Tuning a nanobody against a DUF861 domain-containing protein

The starting design is a 124-residue nanobody, modelled with all three of its binding loops (CDRs) against a DUF861 domain-containing protein from Alphaproteobacteria.

Target sequence: MSTKPVIFSKPDVELSPSPITPQWIIEGKPNARNKILSQSEDQTACTIVWDCTGGKFNWYYDFDETVHFIEGSVTIEDGHSPARTLGPGDVIFFPAGSHAVWTVHGYIRKVAFCRKVLPAPIGTLIKGLRAVKHRLSPPKGEDSLMGAN

Starting design: QVQLVESGGGLVQTGDSLRLSCAASGRTFSIHAMGWFRQAPGKERELVAAIGYRSKFPYYADFAKGRFTISRDNAKNMLYLRMSSLKPEDTAVYYCAAKVTMIQSIGEESFDYWGQGTQVTVSS

This is the structural model for those sequences.
Amino acid sequence: MSTKPVIFSKPDVELSPSPITPQWIIEGKPNARNKILSQSEDQTACTIVWDCTGGKFNWYYDFDETVHFIEGSVTIEDGHSPARTLGPGDVIFFPAGSHAVWTVHGYIRKVAFCRKVLPAPIGTLIKGLRAVKHRLSPPKGEDSLMGAN
Amino acid sequence: QVQLVESGGGLVQTGDSLRLSCAASGRTFSIHAMGWFRQAPGKERELVAAIGYRSKFPYYADFAKGRFTISRDNAKNMLYLRMSSLKPEDTAVYYCAAKVTMIQSIGEESFDYWGQGTQVTVSS
Repeated sequence: MSTKPVIFSKPDVELSPSPITPQWIIEGKPNARNKILSQSEDQTACTIVWDCTGGKFNWYYDFDETVHFIEGSVTIEDGHSPARTLGPGDVIFFPAGSHAVWTVHGYIRKVAFCRKVLPAPIGTLIKGLRAVKHRLSPPKGEDSLMGAN
Repeated sequence: QVQLVESGGGLVQTGDSLRLSCAASGRTFSIHAMGWFRQAPGKERELVAAIGYRSKFPYYADFAKGRFTISRDNAKNMLYLRMSSLKPEDTAVYYCAAKVTMIQSIGEESFDYWGQGTQVTVSS
């Protein structure tokens, strides 16, 4: 019996160019780079390192993204709260469907965890199928799967 | 393992409209961004339009802005390109492409899966 290896990654790896969508750039010539550190087997989640030089741009989030800043400084505006200036040690979450304006002060480097959000109708369908299957199953006594904790 | 099959190409006249479709199958849950590329004879393949899974701001090449509309139906695993005001210069093989990595780059090299293409020919 074999187990899958644990994947070790360092956030200071060499990065490859990852140009920001040109229509998102507001000011300057920010130069972004990234590298995928790891990816789930079903490709619905990944961990990346990303950095960027100074500039101002929009970012539109197609999936959930948790960000841990490790170097540099950035100001984030989401249109709901006052602008926040973030740096090393700060953690921020961008839900899928959100929008933020980034102002990078010279340089920023981050580790990010990205994941695809399951549609609510799929989750509801799965719950419905489990409910039907449970009612159709032969009686087995108490349902110990639903412990009293 | 994603398969992409384009349809809807054909011979049309200048000024006509045409709608391309792309059906995705296989591990479609892994698909994040999709796009349309085209390649005219003797030219390099070029991006026409791209759209993310939930993106509200699809990307269009300059020649496509105002004439082409990209859309996708995630429930049906379909990608569409509605082309209007077609010109002879739009004559090309059109390819559907899909990205399974979560990188926001729209360069051709970031797309992992490609269809076989569908010919669009626009006559004067």

Residues are numbered sequentially along each chain, not by an antibody scheme. CDR1 hydrogen-bonds to target Gln43 and Lys116, and CDR2 to target Asp62. In CDR3, binder Met102 nestles among target Ala45, Cys46, Phe63, Cys114 and Arg115, while binder Gln104 lies against target Trp24 and Trp59.

None of these nanobodies was made or assayed, so every structure and outcome is a prediction. Each step makes substitutions in the best binder so far, called the template.

Step 1. What does changing lysine 56 to proline in CDR2 do?

Result: The calculation disfavors it, and the template stays. The lysine only grazes target Gly97, and the proline finds no lasting partner. Its ring may constrain the loop without offering anything in return here.

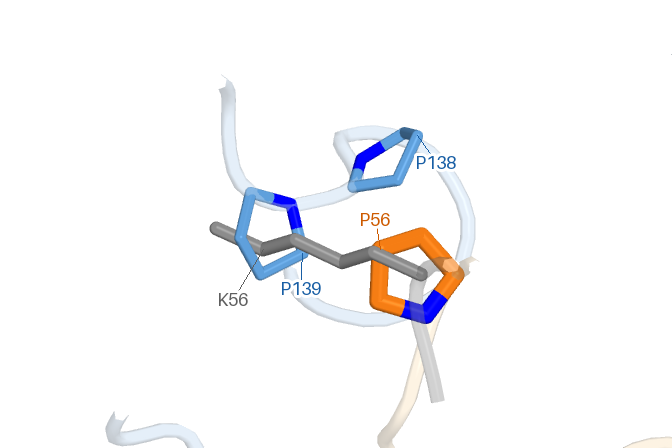
Lysine 56 to proline near target Pro138 and Pro139, with the old binder laid onto the new pose (old side chain gray, new one orange, target residues blue). Each close-up shows one of several predicted models, with close polar atoms joined by dashes; a bond that most other predictions lack is treated as absent in the text.

Step 2. How does glycine 52 to arginine in CDR2 fare together with serine 110 to asparagine in CDR3?

Result: The pair is strongly disfavored and is dropped. Binder Gly52 lightly touches target Asp62, while binder Ser110 has no stable contact. The variant cannot be placed on the target with confidence, so crowding by the large arginine is only a guess.

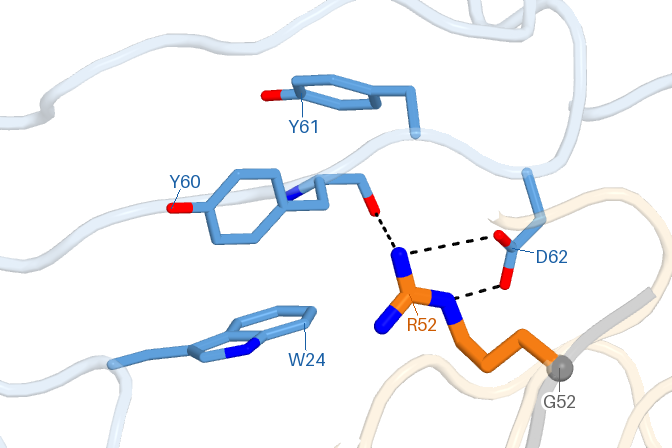
Glycine 52 to arginine, with target Trp24, Tyr60, Tyr61 and Asp62.

Step 3. What about tyrosine 53 to asparagine and lysine 56 to asparagine, both in CDR2?

Result: Disfavored by the calculation, these are not kept. Binder Tyr53 bonds through its backbone to target Asp62 and rests on target Lys116, whereas the smaller asparagine merely brushes them. Position 56 still grazes target Gly97. Binder His32 and Arg54 also lose hydrogen bonds to target Gln43 and Asp62, respectively, which suggests a wider loosening.

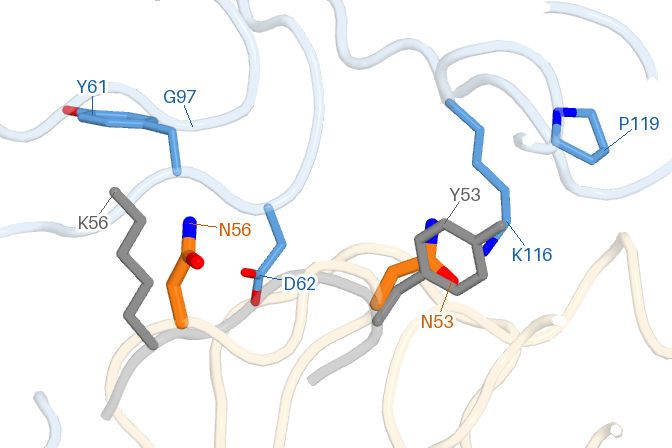
Tyrosine 53 and lysine 56 to asparagine, with target Asp62, Gly97 and Lys116.

Step 4. What follows from histidine 32 to asparagine in CDR1 plus phenylalanine 57 to proline in CDR2?

Result: This pair is favored by the calculation and enters the template. Binder Asn32 gives up the histidine's bond to the target Gln43 backbone, but hydrogen-bonds to target Lys116 and meets target Phe63. Binder Pro57 keeps the contact with target Tyr60 and adds a backbone hydrogen bond to target Trp24. The new polar contacts may explain the gain, though neither substitution can be credited alone.

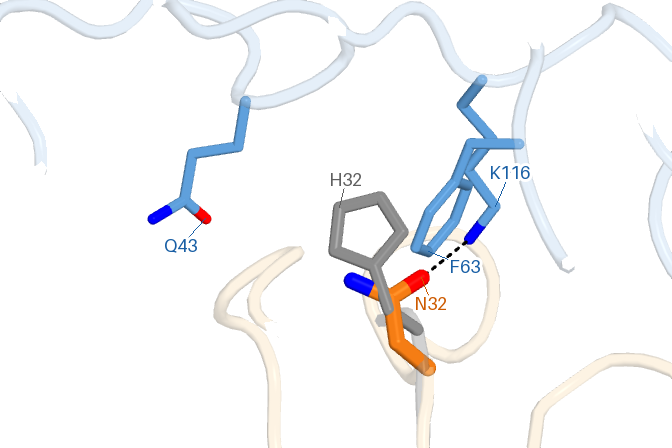
Histidine 32 to asparagine, with target Gln43, Phe63 and Lys116.

Step 5. How does the design respond to isoleucine 106 to leucine in CDR3?

Result: The substitution is disfavored, so isoleucine stays. It lies against target Thr21 and Pro22, while leucine only skims Thr21. Binder Gln104 also loses its hold on target Asp62. The isomers are similarly hydrophobic, so the position of the branch probably matters.

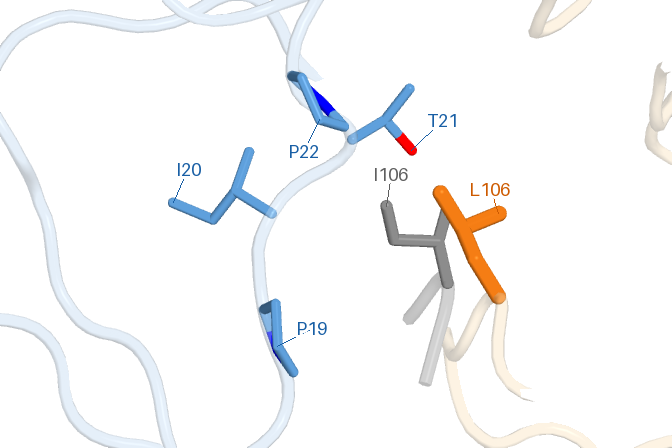
Isoleucine 106 to leucine, with target Pro19, Ile20, Thr21 and Pro22.

Step 6. What is the effect of serine 105 to glycine in CDR3?

Result: The calculation disfavors glycine, and serine is retained. The serine touches target Ser18 and hydrogen-bonds to the backbone of target Pro19. Glycine does neither, and the nanobody shifts. A small hydroxyl side chain seems well suited to tethering this stretch of target loop.

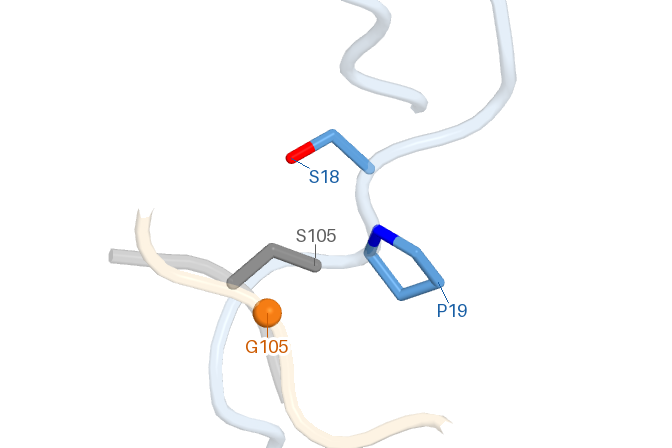
Serine 105 to glycine, with target Ser18 and Pro19.

Step 7. What does lysine 56 to proline in CDR2 do on the current template?

Result: Here it is favored, and it joins Asn32 and Pro57 in the template. The lysine now rests on target Tyr60, and proline keeps that contact while also reaching target Trp24. Proline rings often stack well on aromatic faces. The contrast with step 1 suggests that the substitutions from step 4 position the loop so that this can happen.

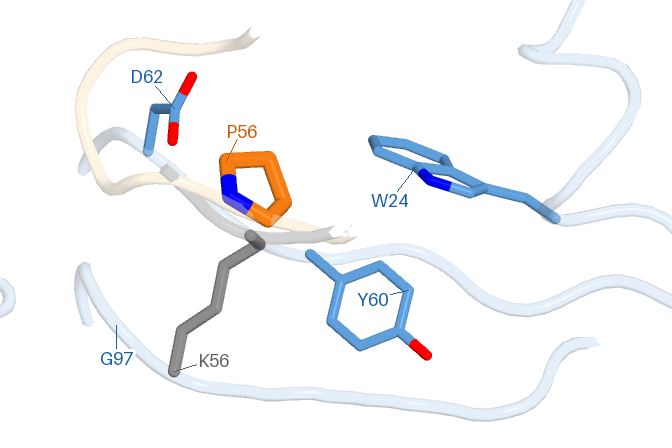
Lysine 56 to proline, with target Trp24, Tyr60, Asp62 and Gly97.

Step 8. How does serine 55 to glycine in CDR2 compare with the template?

Result: It is strongly disfavored and is set aside. The serine has no consistent contact, and glycine gains a backbone hydrogen bond to target Asp62. However, the pose moves, and binder Tyr53 and Arg54 stop packing against that aspartate. Glycine's flexibility may unsettle the loop.

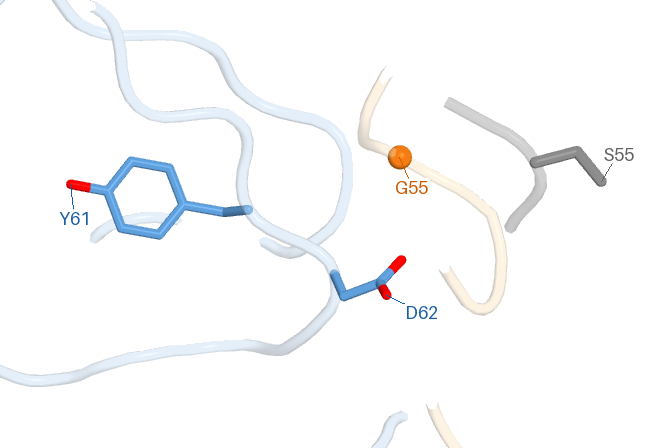
Serine 55 to glycine, with target Tyr61 and Asp62 and the old binder laid onto the new pose.

Step 9. What comes of tyrosine 53 to leucine with arginine 54 to phenylalanine in CDR2?

Result: The calculation strongly disfavors the pair, leaving the template unchanged. Both positions keep their backbone bonds to target Asp62, but leucine trades target Lys116 for Phe63. Phenylalanine cannot reproduce arginine's hydrogen bond to the target Asp62 backbone, and it loses target Ala96 and Gly97. Removing a positive charge beside an aspartate may add to the cost.

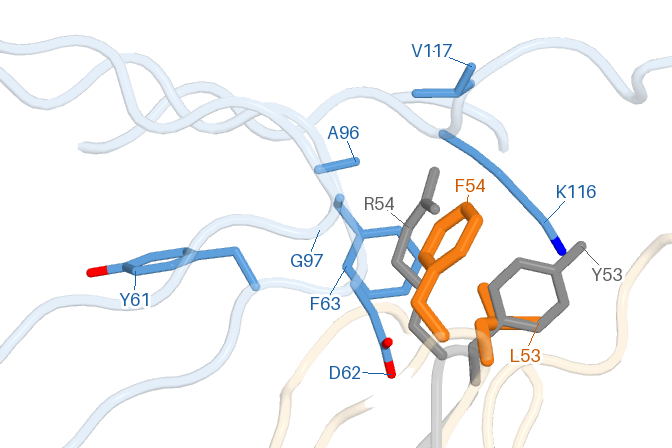
Tyrosine 53 to leucine and arginine 54 to phenylalanine, with target Asp62, Phe63, Ala96, Gly97 and Lys116.

Step 10. What if tyrosine 53 to leucine in CDR2 accompanies glutamine 104 to lysine in CDR3?

Result: This combination is strongly disfavored and is discarded. Leucine again leaves target Lys116. Binder Gln104 hydrogen-bonds to the backbone of target Tyr60 and Asp62, and lysine exchanges those bonds for a salt bridge to target Glu65. An amide, able both to donate and to accept hydrogen bonds, may suit this site better, but its effect is not isolated.

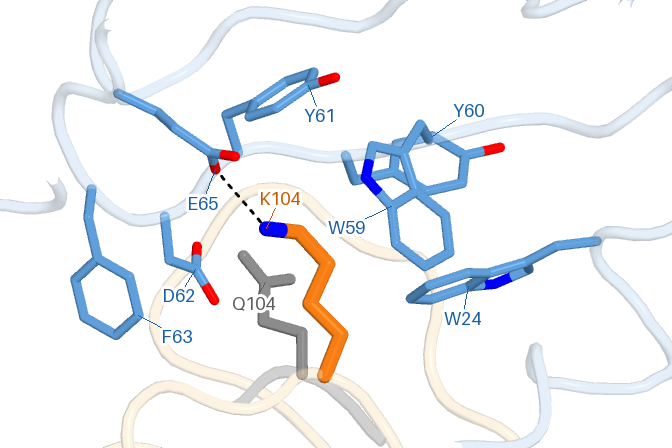
Glutamine 104 to lysine, with target Trp59, Tyr60, Tyr61, Asp62 and Glu65.

Step 11. How do isoleucine 31 to leucine in CDR1 and serine 105 to glycine in CDR3 fare?

Result: Together they are strongly disfavored, and neither is kept. Binder positions 29 and 31 lose their backbone hydrogen bonds to target Lys116, glycine again lets go of target Ser18 and Pro19, and the pose changes. Weakening separate loops at once may explain why the setback is larger than in step 6, although the templates differ.

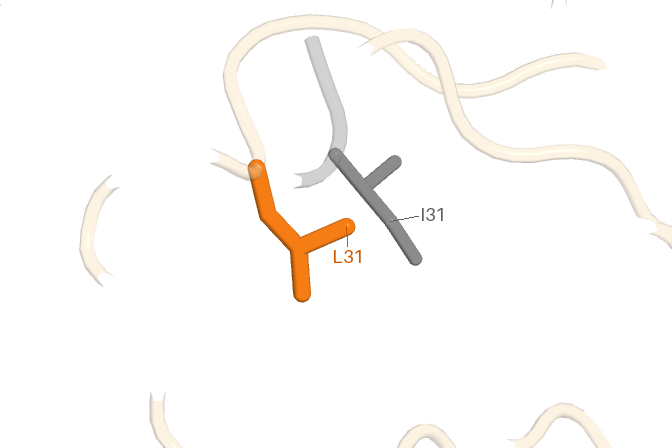
Isoleucine 31 to leucine, with no target residue near enough to draw.

Step 12. What happens with proline 57 to glycine in CDR2 and isoleucine 106 to leucine in CDR3?

Result: The template stands, as the calculation strongly disfavors this variant. Glycine loses the proline's contacts with target Trp24 and Tyr60. Binder Ile106 touches the target only lightly in this template, and leucine gains a backbone bond to target Thr21. Yet the nanobody moves and CDR1 loosens from target Lys116, possibly because CDR2 has lost a rigid support.

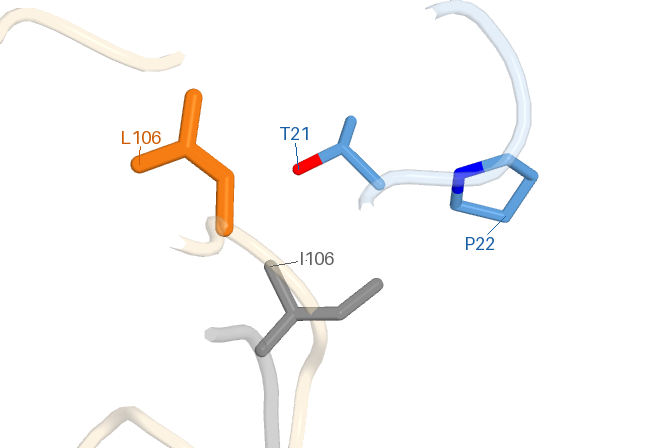
Isoleucine 106 to leucine, with target Thr21 and Pro22.

Step 13. Where does serine 55 to tyrosine in CDR2 leave the design?

Result: The calculation is about neutral, so serine remains. Unlike serine, tyrosine lies against target Asp62, Ala96 and Gly97, and its backbone bonds to the aspartate. Meanwhile, binder Tyr53 stops packing there, and binder Arg54 loses its bond to that residue's backbone. Gains and losses appear to cancel.

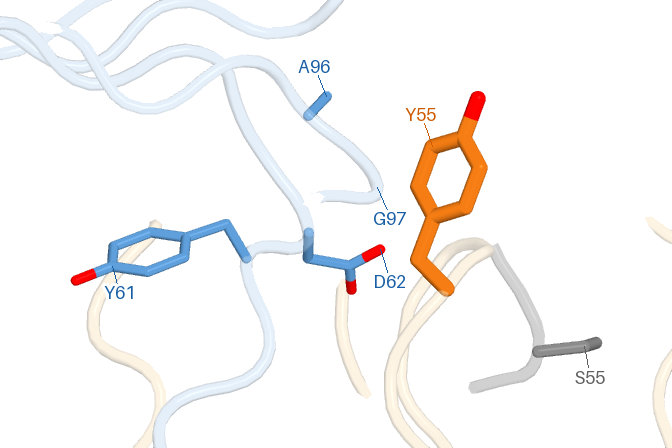
Serine 55 to tyrosine, with target Asp62, Ala96 and Gly97 and the old binder laid onto the new pose.

Step 14. What about tyrosine 53 to leucine in CDR2 alongside methionine 102 to isoleucine in CDR3?

Result: Strongly disfavored by the calculation, the pair is dropped. Isoleucine occupies much the same pocket as methionine, gaining target Gln43 but losing target Ala45 and Arg115. A shorter, branched chain may fill it less well. Still, every variant with binder Leu53 loses that position's contact with target Lys116 and fares far worse, so the leucine could be responsible.

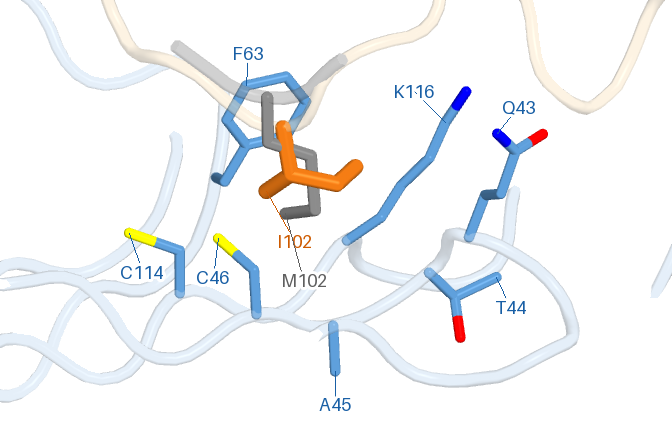
Methionine 102 to isoleucine, with target Gln43, Ala45, Cys46, Phe63 and Cys114.

Step 15. What does glycine 52 to leucine in CDR2 do?

Result: It is strongly disfavored, and glycine stays. Where glycine brushes target Asp62, leucine presses on target Trp24. The pose shifts, breaking the backbone bonds from binder Pro57 to target Trp24 and from binder Ile31 to target Lys116. There seems to be little room for bulk here, which also fits step 2.

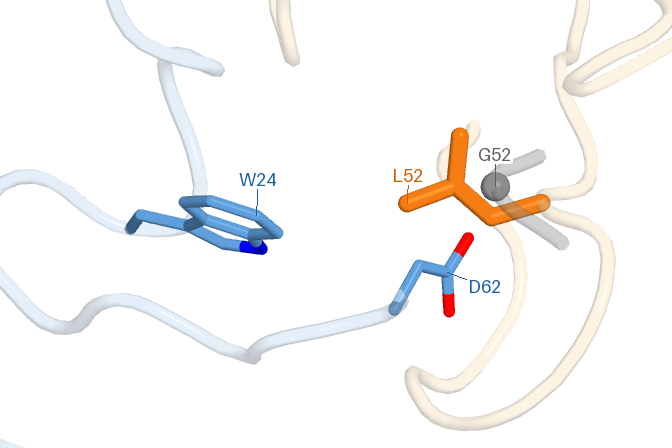
Glycine 52 to leucine, with target Trp24 and Asp62.

The best design overall is the template from step 7, carrying histidine 32 to asparagine, lysine 56 to proline and phenylalanine 57 to proline. The calculation strongly favors it over the start and models its interface with confidence.

Final design: QVQLVESGGGLVQTGDSLRLSCAASGRTFSINAMGWFRQAPGKERELVAAIGYRSPPPYYADFAKGRFTISRDNAKNMLYLRMSSLKPEDTAVYYCAAKVTMIQSIGEESFDYWGQGTQVTVSS

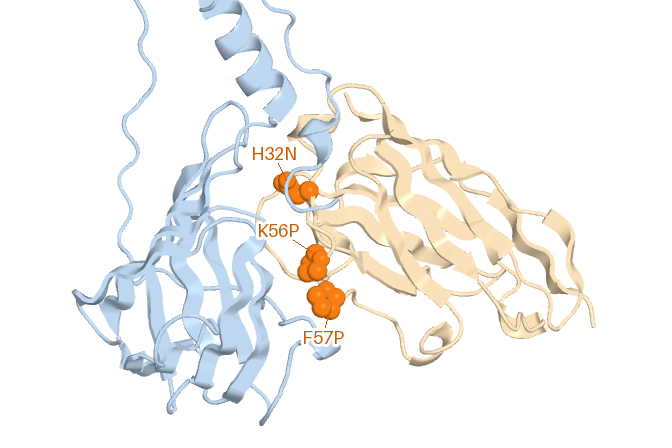
The whole final complex, with the target pale blue, the binder pale orange and the side chains that differ from the start as orange spheres.

For this target, the predictions favor a binder that holds target Lys116 and Asp62 through the backbones of CDR1 and CDR2. The preferred binder side chains there are a small amide at 32, tyrosine at 53 and arginine at 54, with prolines at 56 and 57 facing target Trp24 and Tyr60. Binder Pro56 helps only once Asn32 and Pro57 are present. In CDR3, the favored design has a flexible methionine at 102 in the pocket around target Cys46 and Phe63, isoleucines at 103 and 106, and glutamine at 104 and serine at 105 bonding to target backbone. Several of these preferences rest on paired substitutions, and that at 103 on contacts alone.

The predictions argue against bulk at binder position 52, glycine at 55, 57 or 105, and leucine at 53 or 106. They also give little reward for a new contact that comes at the expense of the existing hydrogen bonds.